The starting design is a 126-residue nanobody directed at the TRAM domain of Helicobacter pylori tRNA-2-methylthio-N(6)-dimethylallyladenosine synthase. Every structure and change in binding here is predicted, not measured. Numbering runs sequentially along each chain, without an antibody scheme.

Target: KLEVGKTHVVLVENRREMDNQIVGFEGRSDTGKFIEVTCKEKRNPGELVKVEIISHSKGRLIAAIKG

Starting design: QVQLVETGGGLVQPGGSLRLSCTASGFTFSISILRWVRQAPGKGLEWLSGIDFVGDIATYADSVKGRFTISRDNAKNTLYLQMNSLQPDDTAVYFCAASEPPFGFRLSDLDDIDYWGQGTQVTVSS

Predicted complex (target, then binder):
């Protein structure tokens, strides 16, 4: 809850797919926080992506891409 | 705190149509995947359809493909199932179900469901 609304830069580690379609990616912030990002944009491991934390679920920080 | 409430069930004649609604609260609907699942009398759960968080990906079980249409309205936190050409074998309790990220690998899988509705009865009979 304390993280909701905060912005992080996430180093992409793995893509997330469902039925072979993009549903997001996962990675770590510059402070080491593990973040799940839900989106339709394809991002490759090694990219840096600015995100905003929108919820906390199943022990994970959940974020959306912040333009 | 989390609620999924199905409405729109009832009695319909063979060949008829019904539209089910599922109104959600208590979680972030717009990043969740959603599914419709039914349970006929004396039977196990049968996955019918699933839809991704934006509505770009929708999948259907072969038993309902072409007759049922899943859709969602993220502004209203509502999931829909349009059911056409209903037959007696469609008689069941229909449940909506939601999963928050991180997701499993297939919309047809039920093992990553976080929340279930109470269900709504659909009866197809003359």
């Amino acid at each position: 809850k304390l993280e909701v609304g905060k912005t992080h830069v996430v180093l992409v580690e793995n893509r997330r797919e469902m039925d072979n379609q993009i549903v997001g990616f996962e990675g770590r912030s510059d402070t080491g926080k593990f973040i799940e990002v839900t989106c339709k944009e394809k991002r490759n491991p090694g990219e840096l992506v600015k995100v905003e934390i929108i919820s906390h679920s199943k022990g994970r920080l959940i974020a959306a891409i912040k333009g | 705190q989390v609620q999924l409430v199905e409405t729109g069930g009832g009695l319909v004649q063979p060949g008829g149509s019904l539209r089910l609604s599922c109104t959600a609260s208590g979680f972030t609907f717009s990043i969740s995947i959603l599914r419709w699942v039914r349970q006929a009398p004396g039977k196990g759960l049968e996955w019918l359809s699933g839809i991704d968080f934006v509505g770009d990906i929708a999948t259907y079980a072969d038993s309902v493909k072409g007759r049922f249409t899943i859709s969602r309205d993220n502004a209203k936190n509502t999931l829909y199932l349009q059911m056409n050409s209903l037959q007696p074998d469609d008689t069941a309790v229909y449940f909506c179900a939601a999963s928050e990220p991180p997701f499993g690998f297939r919309l047809s899988d039920l093992d990553d469901i976080d929340y279930w509705g109470q269900g709504t009865q659909v009866t197809v009979s003359s």

The nanobody sits mostly on the target's strands. Its Ile31, Ile33, Phe53, Pro101, Phe103 and Leu107 cover a largely nonpolar surface that includes target Met18, Val23, Thr38, Ile54 and Ile62. Binder Asp52 in CDR2 and Asp114 in CDR3 form salt bridges with target loop residues Lys40 and Lys58, respectively. Each round mutates the best design so far and is judged against it.

## Round 1: Positions 31, 100, 104 and 114

The computed binding call for Ile31 to Met, Glu100 to Met, Gly104 to Val and Asp114 to Val is a large loss. No reliable pose emerges. The mutations remove the acidic groups that hydrogen-bond to target Ser57 and pair with target Lys58, a plausible cost, but no single change can be blamed.

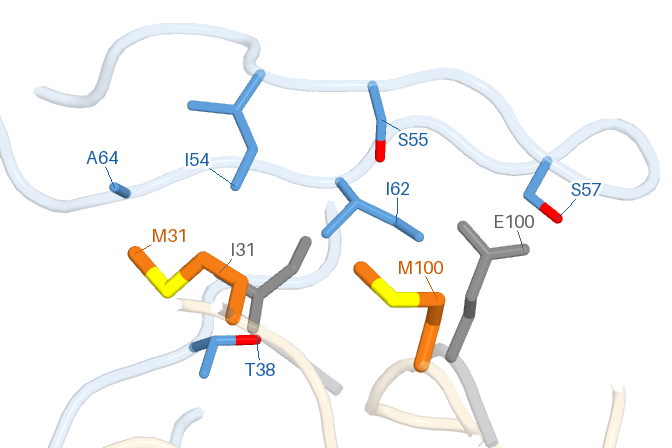
Ile31 to Met and Glu100 to Met near target Thr38, Ile54, Ser57 and Ile62, with old side chains gray, new ones orange and target residues blue. Dashes in these pictures mark polar contacts in a single prediction; the text counts only contacts that most of the models share.

## Round 2: Positions 31, 53, 101 and 114

There is reason to expect that Ile31 to Val, Phe53 to Tyr, Pro101 to Arg and Asp114 to Glu together make binding stronger. All four are carried forward.

Tyr53's hydroxyl adds hydrogen bonds to the target backbone at Val23 and Cys39. Arg101 pairs with target Glu36, though it lies against the like-charged target Arg60. The longer Glu114 reaches that arginine as well as target Lys58, while Val31 keeps target Ile54 and Ile62 but leaves Thr38. The pose shifts too, bringing binder Thr28 to target Ser55 and binder Asp56 to target Lys40. The credit belongs to the set.

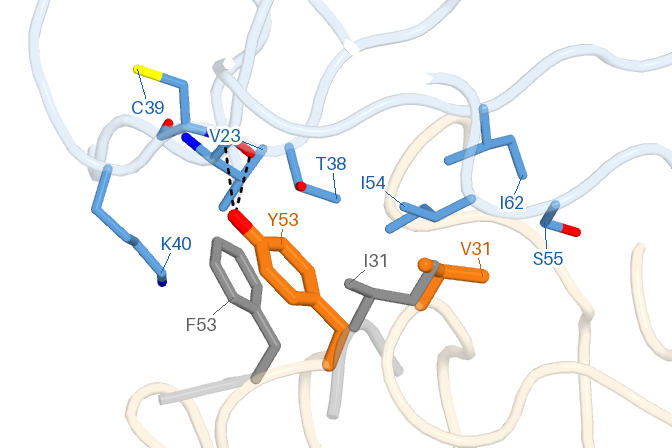
Phe53 to Tyr and Ile31 to Val near target Val23, Cys39, Ile54 and Ile62.

## Round 3: Position 103

Under Phe103 to Thr, the predicted affinity moves sharply downward. This CDR3 ring lies across target Arg16, Val23, Gly24 and Glu36. Threonine is probably too short to cover that surface, and the variant cannot be placed with confidence.

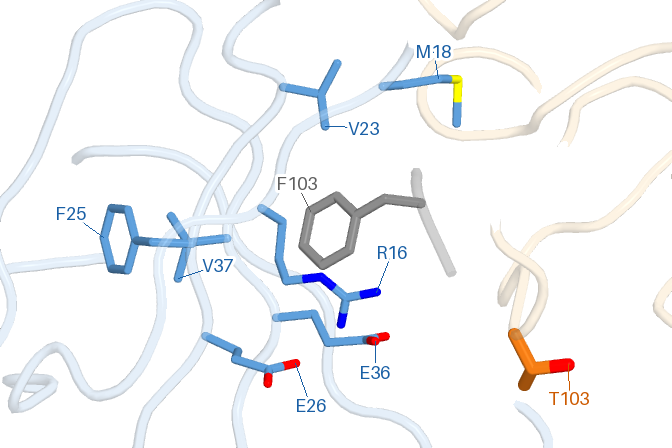
Phe103 to Thr, overlaid on the earlier pose, near target Arg16, Val23 and Glu36.

## Round 4: Position 114

Predicted binding after Glu114 to Trp: greatly reduced. Tryptophan still touches target Lys58 and Arg60 but cannot form salt bridges, and binder Glu100 and Arg101 also lose contacts with Arg60. This basic patch appears to need a countercharge more than bulk.

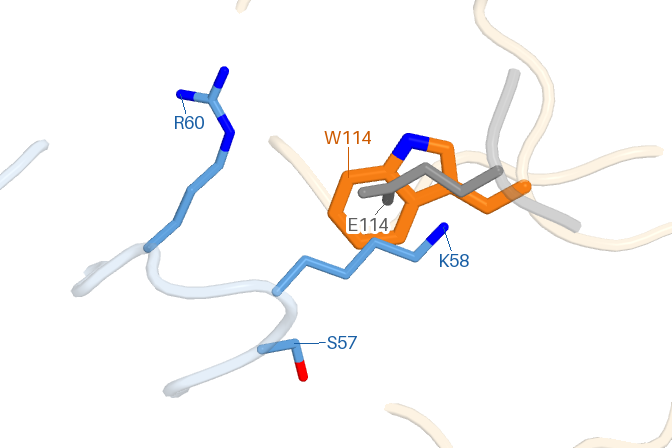
Glu114 to Trp beside target Ser57, Lys58 and Arg60.

## Round 5: Position 102

The modelled binding call for Pro102 to Gln is a heavy loss. Proline rests on target Thr38 and Ile62, and its ring restricts the backbone. Flexible, polar glutamine may sacrifice both packing and loop shape, though there is no dependable pose to check.

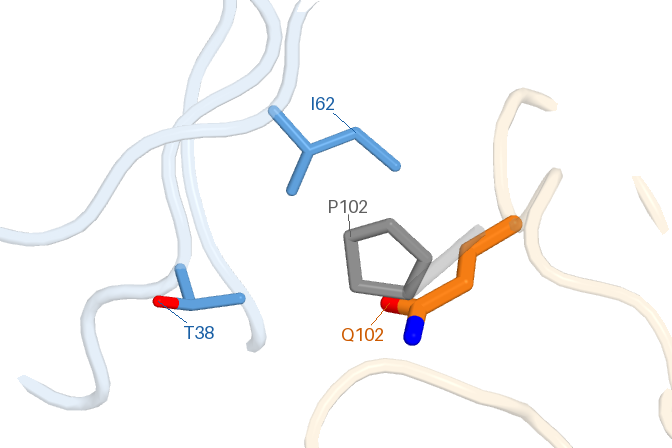
Pro102 to Gln, overlaid on the earlier pose, beside target Thr38 and Ile62.

## Round 6: Position 104

There is reason to expect that Gly104 to Leu makes binding much weaker. Glycine only grazes target Arg16, and the variant's placement is uncertain, so contacts do not explain this. The loop may need glycine's small size or unusual backbone angles.

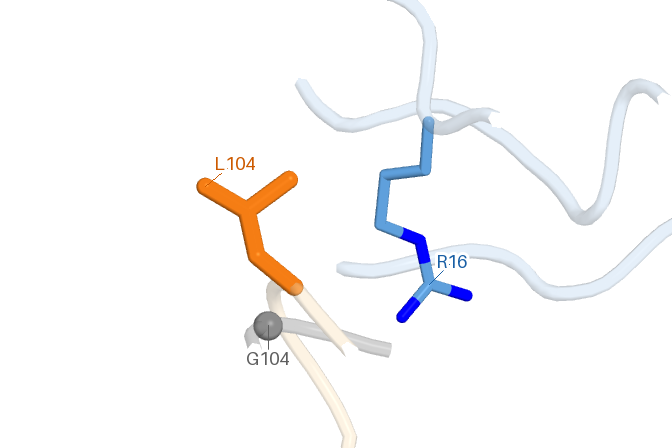
Gly104 to Leu near target Arg16.

## Round 7: Positions 28, 53, 103 and 114

Under Thr28 to Ser, Tyr53 to Met, Phe103 to Met and Glu114 to Gln, the computed affinity falls steeply. The binder gives up the aromatic rings against target Val23 and the charge facing target Lys58 and Arg60. No convincing pose remains, and the individual costs cannot be separated.

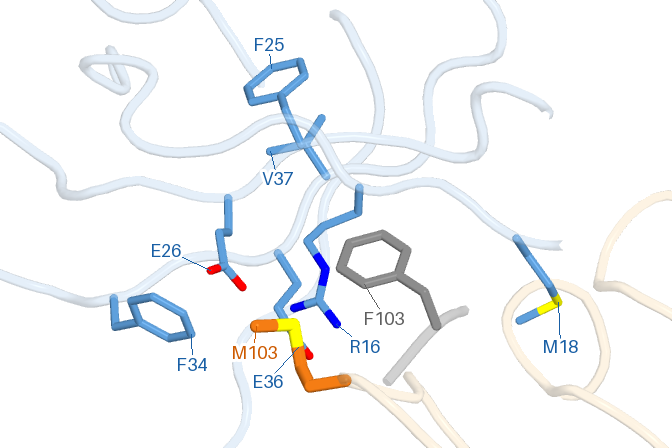
Phe103 to Met, overlaid on the earlier pose, near target Arg16, Phe25 and Glu36.

## Round 8: Position 54

Predicted binding after Val54 to Asp: improved, tentatively. Valine merely leans on target Lys40, whereas aspartate forms a salt bridge with it, joining binder Asp52 and Asp56. Charge pairing is the likely benefit. Binder Phe103 also reaches target Phe25, and binder Leu107 gains a backbone hydrogen bond to target Asp19. Asp54 is kept.

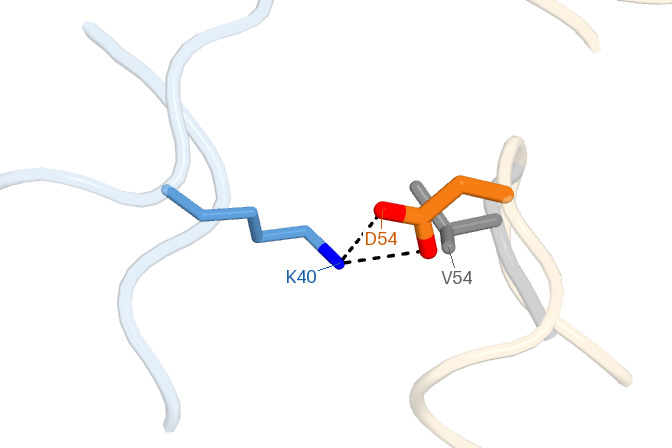
Val54 to Asp beside target Lys40.

## Round 9: Position 101

The computed binding call for Arg101 to Pro is a loss. The restored proline touches target Arg60 and Ile62 but forfeits the salt bridge to target Glu36. This reversal isolates one mutation from round 2, and suggests that the bridge outweighs arginine's closeness to the target's positive Arg16 and Arg60.

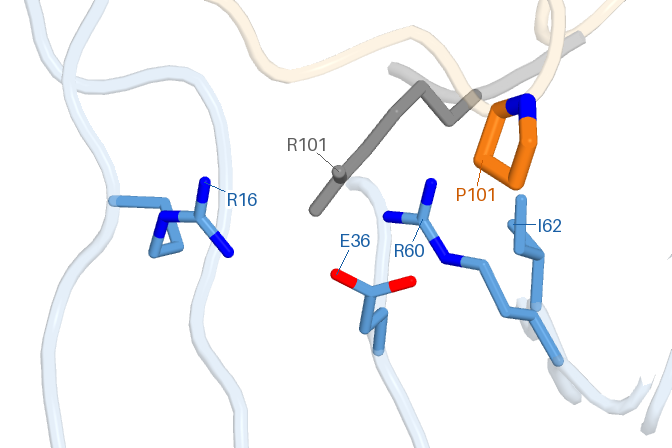
Arg101 to Pro among target Arg16, Glu36, Arg60 and Ile62.

## Round 10: Position 105

There is reason to expect that Phe105 to Tyr leaves binding about the same. Either ring only brushes target Met18 and Asp19, so the added hydroxyl seems to have little to do. Phe105 stays.

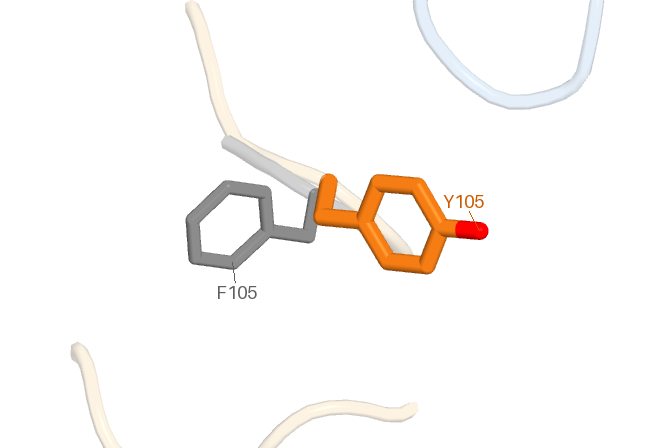
Phe105 to Tyr, with no target residue near enough to draw.

## Round 11: Position 103

Under Phe103 to Ser, the modelled affinity moves far downward. Serine removes the ring lying on target Arg16, Val23, Gly24, Phe25 and Glu36, and no trustworthy pose results. As with threonine, a small polar side chain seems unable to replace broad packing.

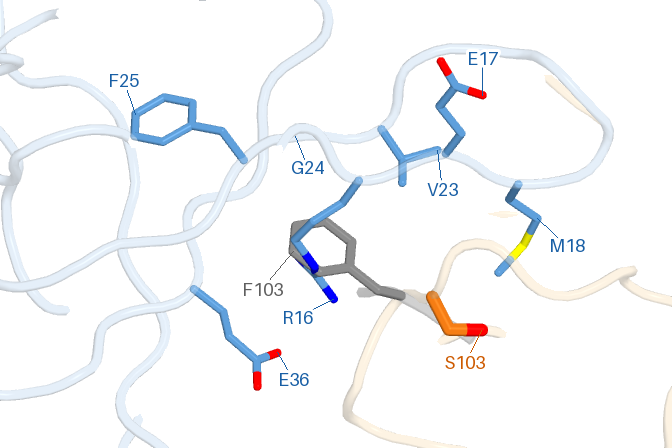
Phe103 to Ser near target Arg16, Val23, Gly24, Phe25 and Glu36.

## Round 12: Position 52

Predicted binding after Asp52 to Leu: reduced, tentatively. Leucine trades the salt bridge with target Lys40 for packing against target Met18 and Val23. Its neighbour Tyr53 also loses its hydrogen bond to target Cys39 and its contact with Lys40. The new nonpolar contacts apparently do not repay those losses.

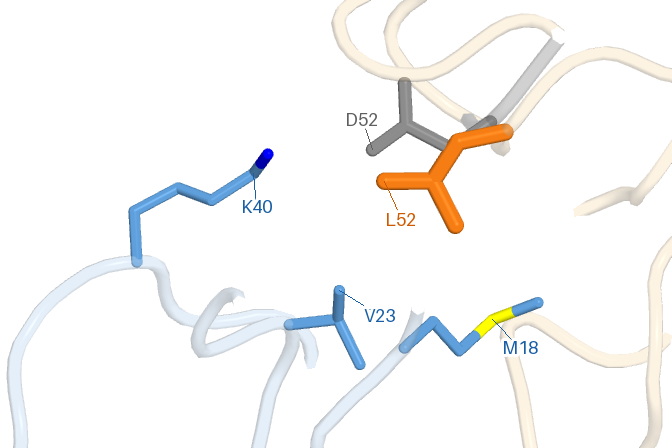
Asp52 to Leu among target Met18, Val23 and Lys40.

## Round 13: Positions 33, 102, 103 and 107

The modelled binding call for Ile33 to Leu, Pro102 to Leu, Phe103 to His and Leu107 to Asp is a large loss. The variant has no reliable placement. Binder positions 102 and 103 are already sensitive on their own, and Asp107 puts a charge where leucine met the nonpolar target Met18. Any of the changes could contribute.

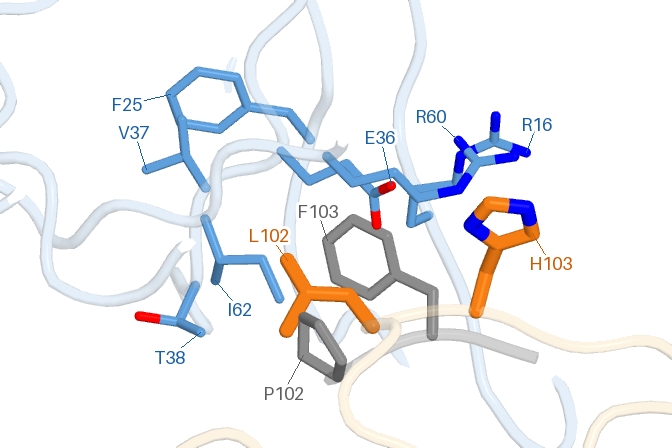
Pro102 to Leu and Phe103 to His near target Arg16, Glu36, Thr38 and Ile62.

## Round 14: Position 33

There is reason to expect that Ile33 to Gly makes binding stronger. Isoleucine touches target Met18, while glycine makes no steady contact. However, binder Ile57 and Phe105 now settle against Met18, and Ile57 also reaches target Asp19. Binder Arg101 is no longer close to target Arg16, although the Phe103 and Leu107 contacts gained in round 8 disappear. Removing a side chain may let its neighbours fit better. Gly33 is carried forward.

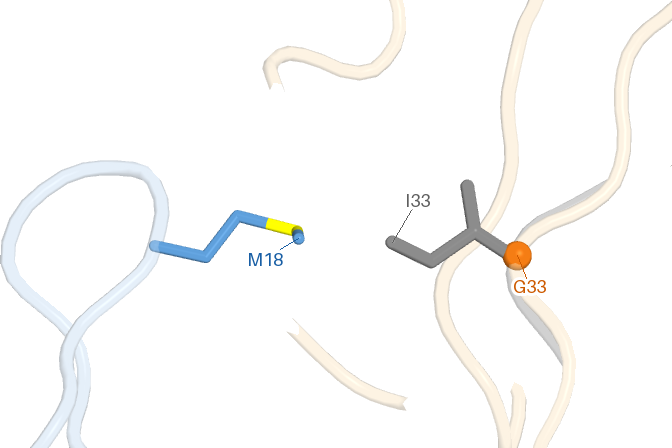
Ile33 to Gly beside target Met18.

## Round 15: Positions 57, 100, 103 and 105

Under Ile57 to Leu, Glu100 to Asp, Phe103 to Leu and Phe105 to Met, the predicted affinity drops a long way. Leu57 loses target Asp19, Leu103 loses target Gly24, and Met105 leaves target Met18. Asp100 keeps target Ser57 but loses the backbone hydrogen bond to target Arg60, which also parts from binder Glu114. New backbone hydrogen bonds to target Arg16 and Asp19 apparently fail to compensate. Conservative-looking mutations can be costly as a group.

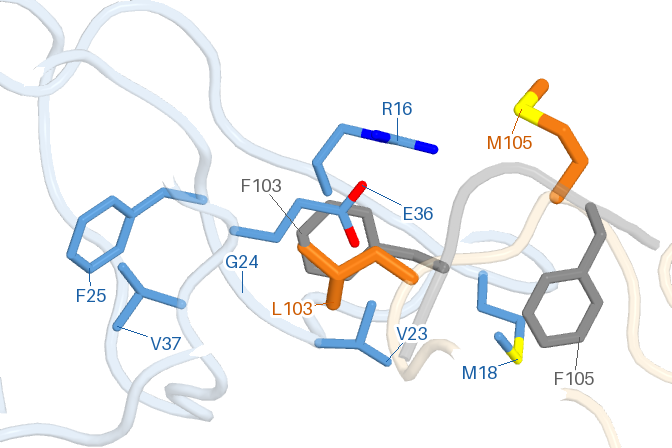
Phe103 to Leu and Phe105 to Met near target Arg16, Met18, Val23 and Glu36.

## Round 16: Positions 52, 53, 101 and 114

Computed binding after Asp52 to Ala, Tyr53 to His, Arg101 to Tyr and Glu114 to Lys: severely reduced. Target Lys40 and Glu36 each lose a charged partner, and a positive charge replaces the acid facing target Lys58 and Arg60. Poor charge matching is a reasonable guess, but the pose is too uncertain to confirm it.

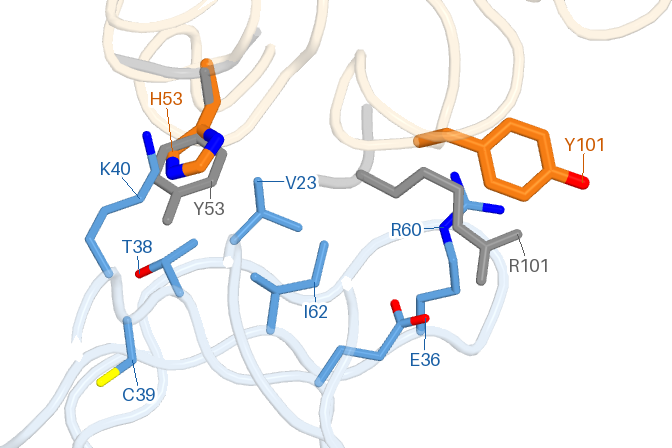
Tyr53 to His and Arg101 to Tyr, overlaid on the earlier pose, near target Val23, Glu36, Lys40 and Arg60.

## Round 17: Positions 53, 101, 103 and 114

The predicted binding call for Tyr53 to Thr, Arg101 to Lys, Phe103 to Trp and Glu114 to Trp is a major loss. No credible pose is found. Trp114 fares badly alone in round 4, and Tyr53's reach to the target backbone is probably lost too, so this says little about Lys101 or Trp103 individually.

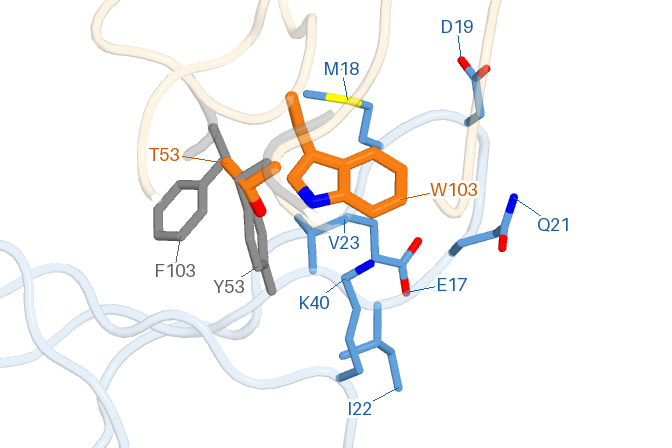
Phe103 to Trp and Tyr53 to Thr, overlaid on the earlier pose, near target Met18, Val23 and Lys40.

## What the target wants

The best design overall comes from round 14 and carries Val31, Gly33, Tyr53, Asp54, Arg101 and Glu114. It is predicted to bind far better than the starting design, with a confidently modelled interface.

Final design: QVQLVETGGGLVQPGGSLRLSCTASGFTFSVSGLRWVRQAPGKGLEWLSGIDYDGDIATYADSVKGRFTISRDNAKNTLYLQMNSLQPDDTAVYFCAASERPFGFRLSDLDDIEYWGQGTQVTVSS

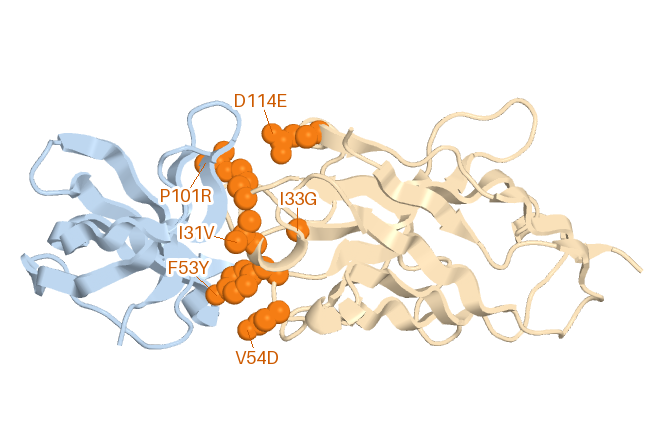
The whole final complex, with the target pale blue, the binder pale orange and side chains that differ from the start as orange spheres.

The predictions favor close packing on the target's strands, supported by matched charges. In CDR3, they favor Pro102 against target Thr38 and Ile62, the broad ring of Phe103 over target Val23 and Gly24, and glycine at 104. Binder Arg101 supplies a positive partner for target Glu36, Glu114 an acid for target Lys58 and Arg60, and Glu100 a hydrogen bond to target Ser57.

In CDR2, they favor acids at 52, 54 and 56 around target Lys40. Tyr53 adds hydrogen bonds to the target backbone, and CDR1's Val31 meets target Ile54 and Ile62, though neither mutation is tested alone. Nonpolar binder residues at 57, 105 and 107 cover target Met18, with Gly33 perhaps making room.

The predictions argue against small polar residues at binder position 103, glutamine at 102, bulk at 104, and exchanging the salt bridges at 52, 101 or 114 for nonpolar contact.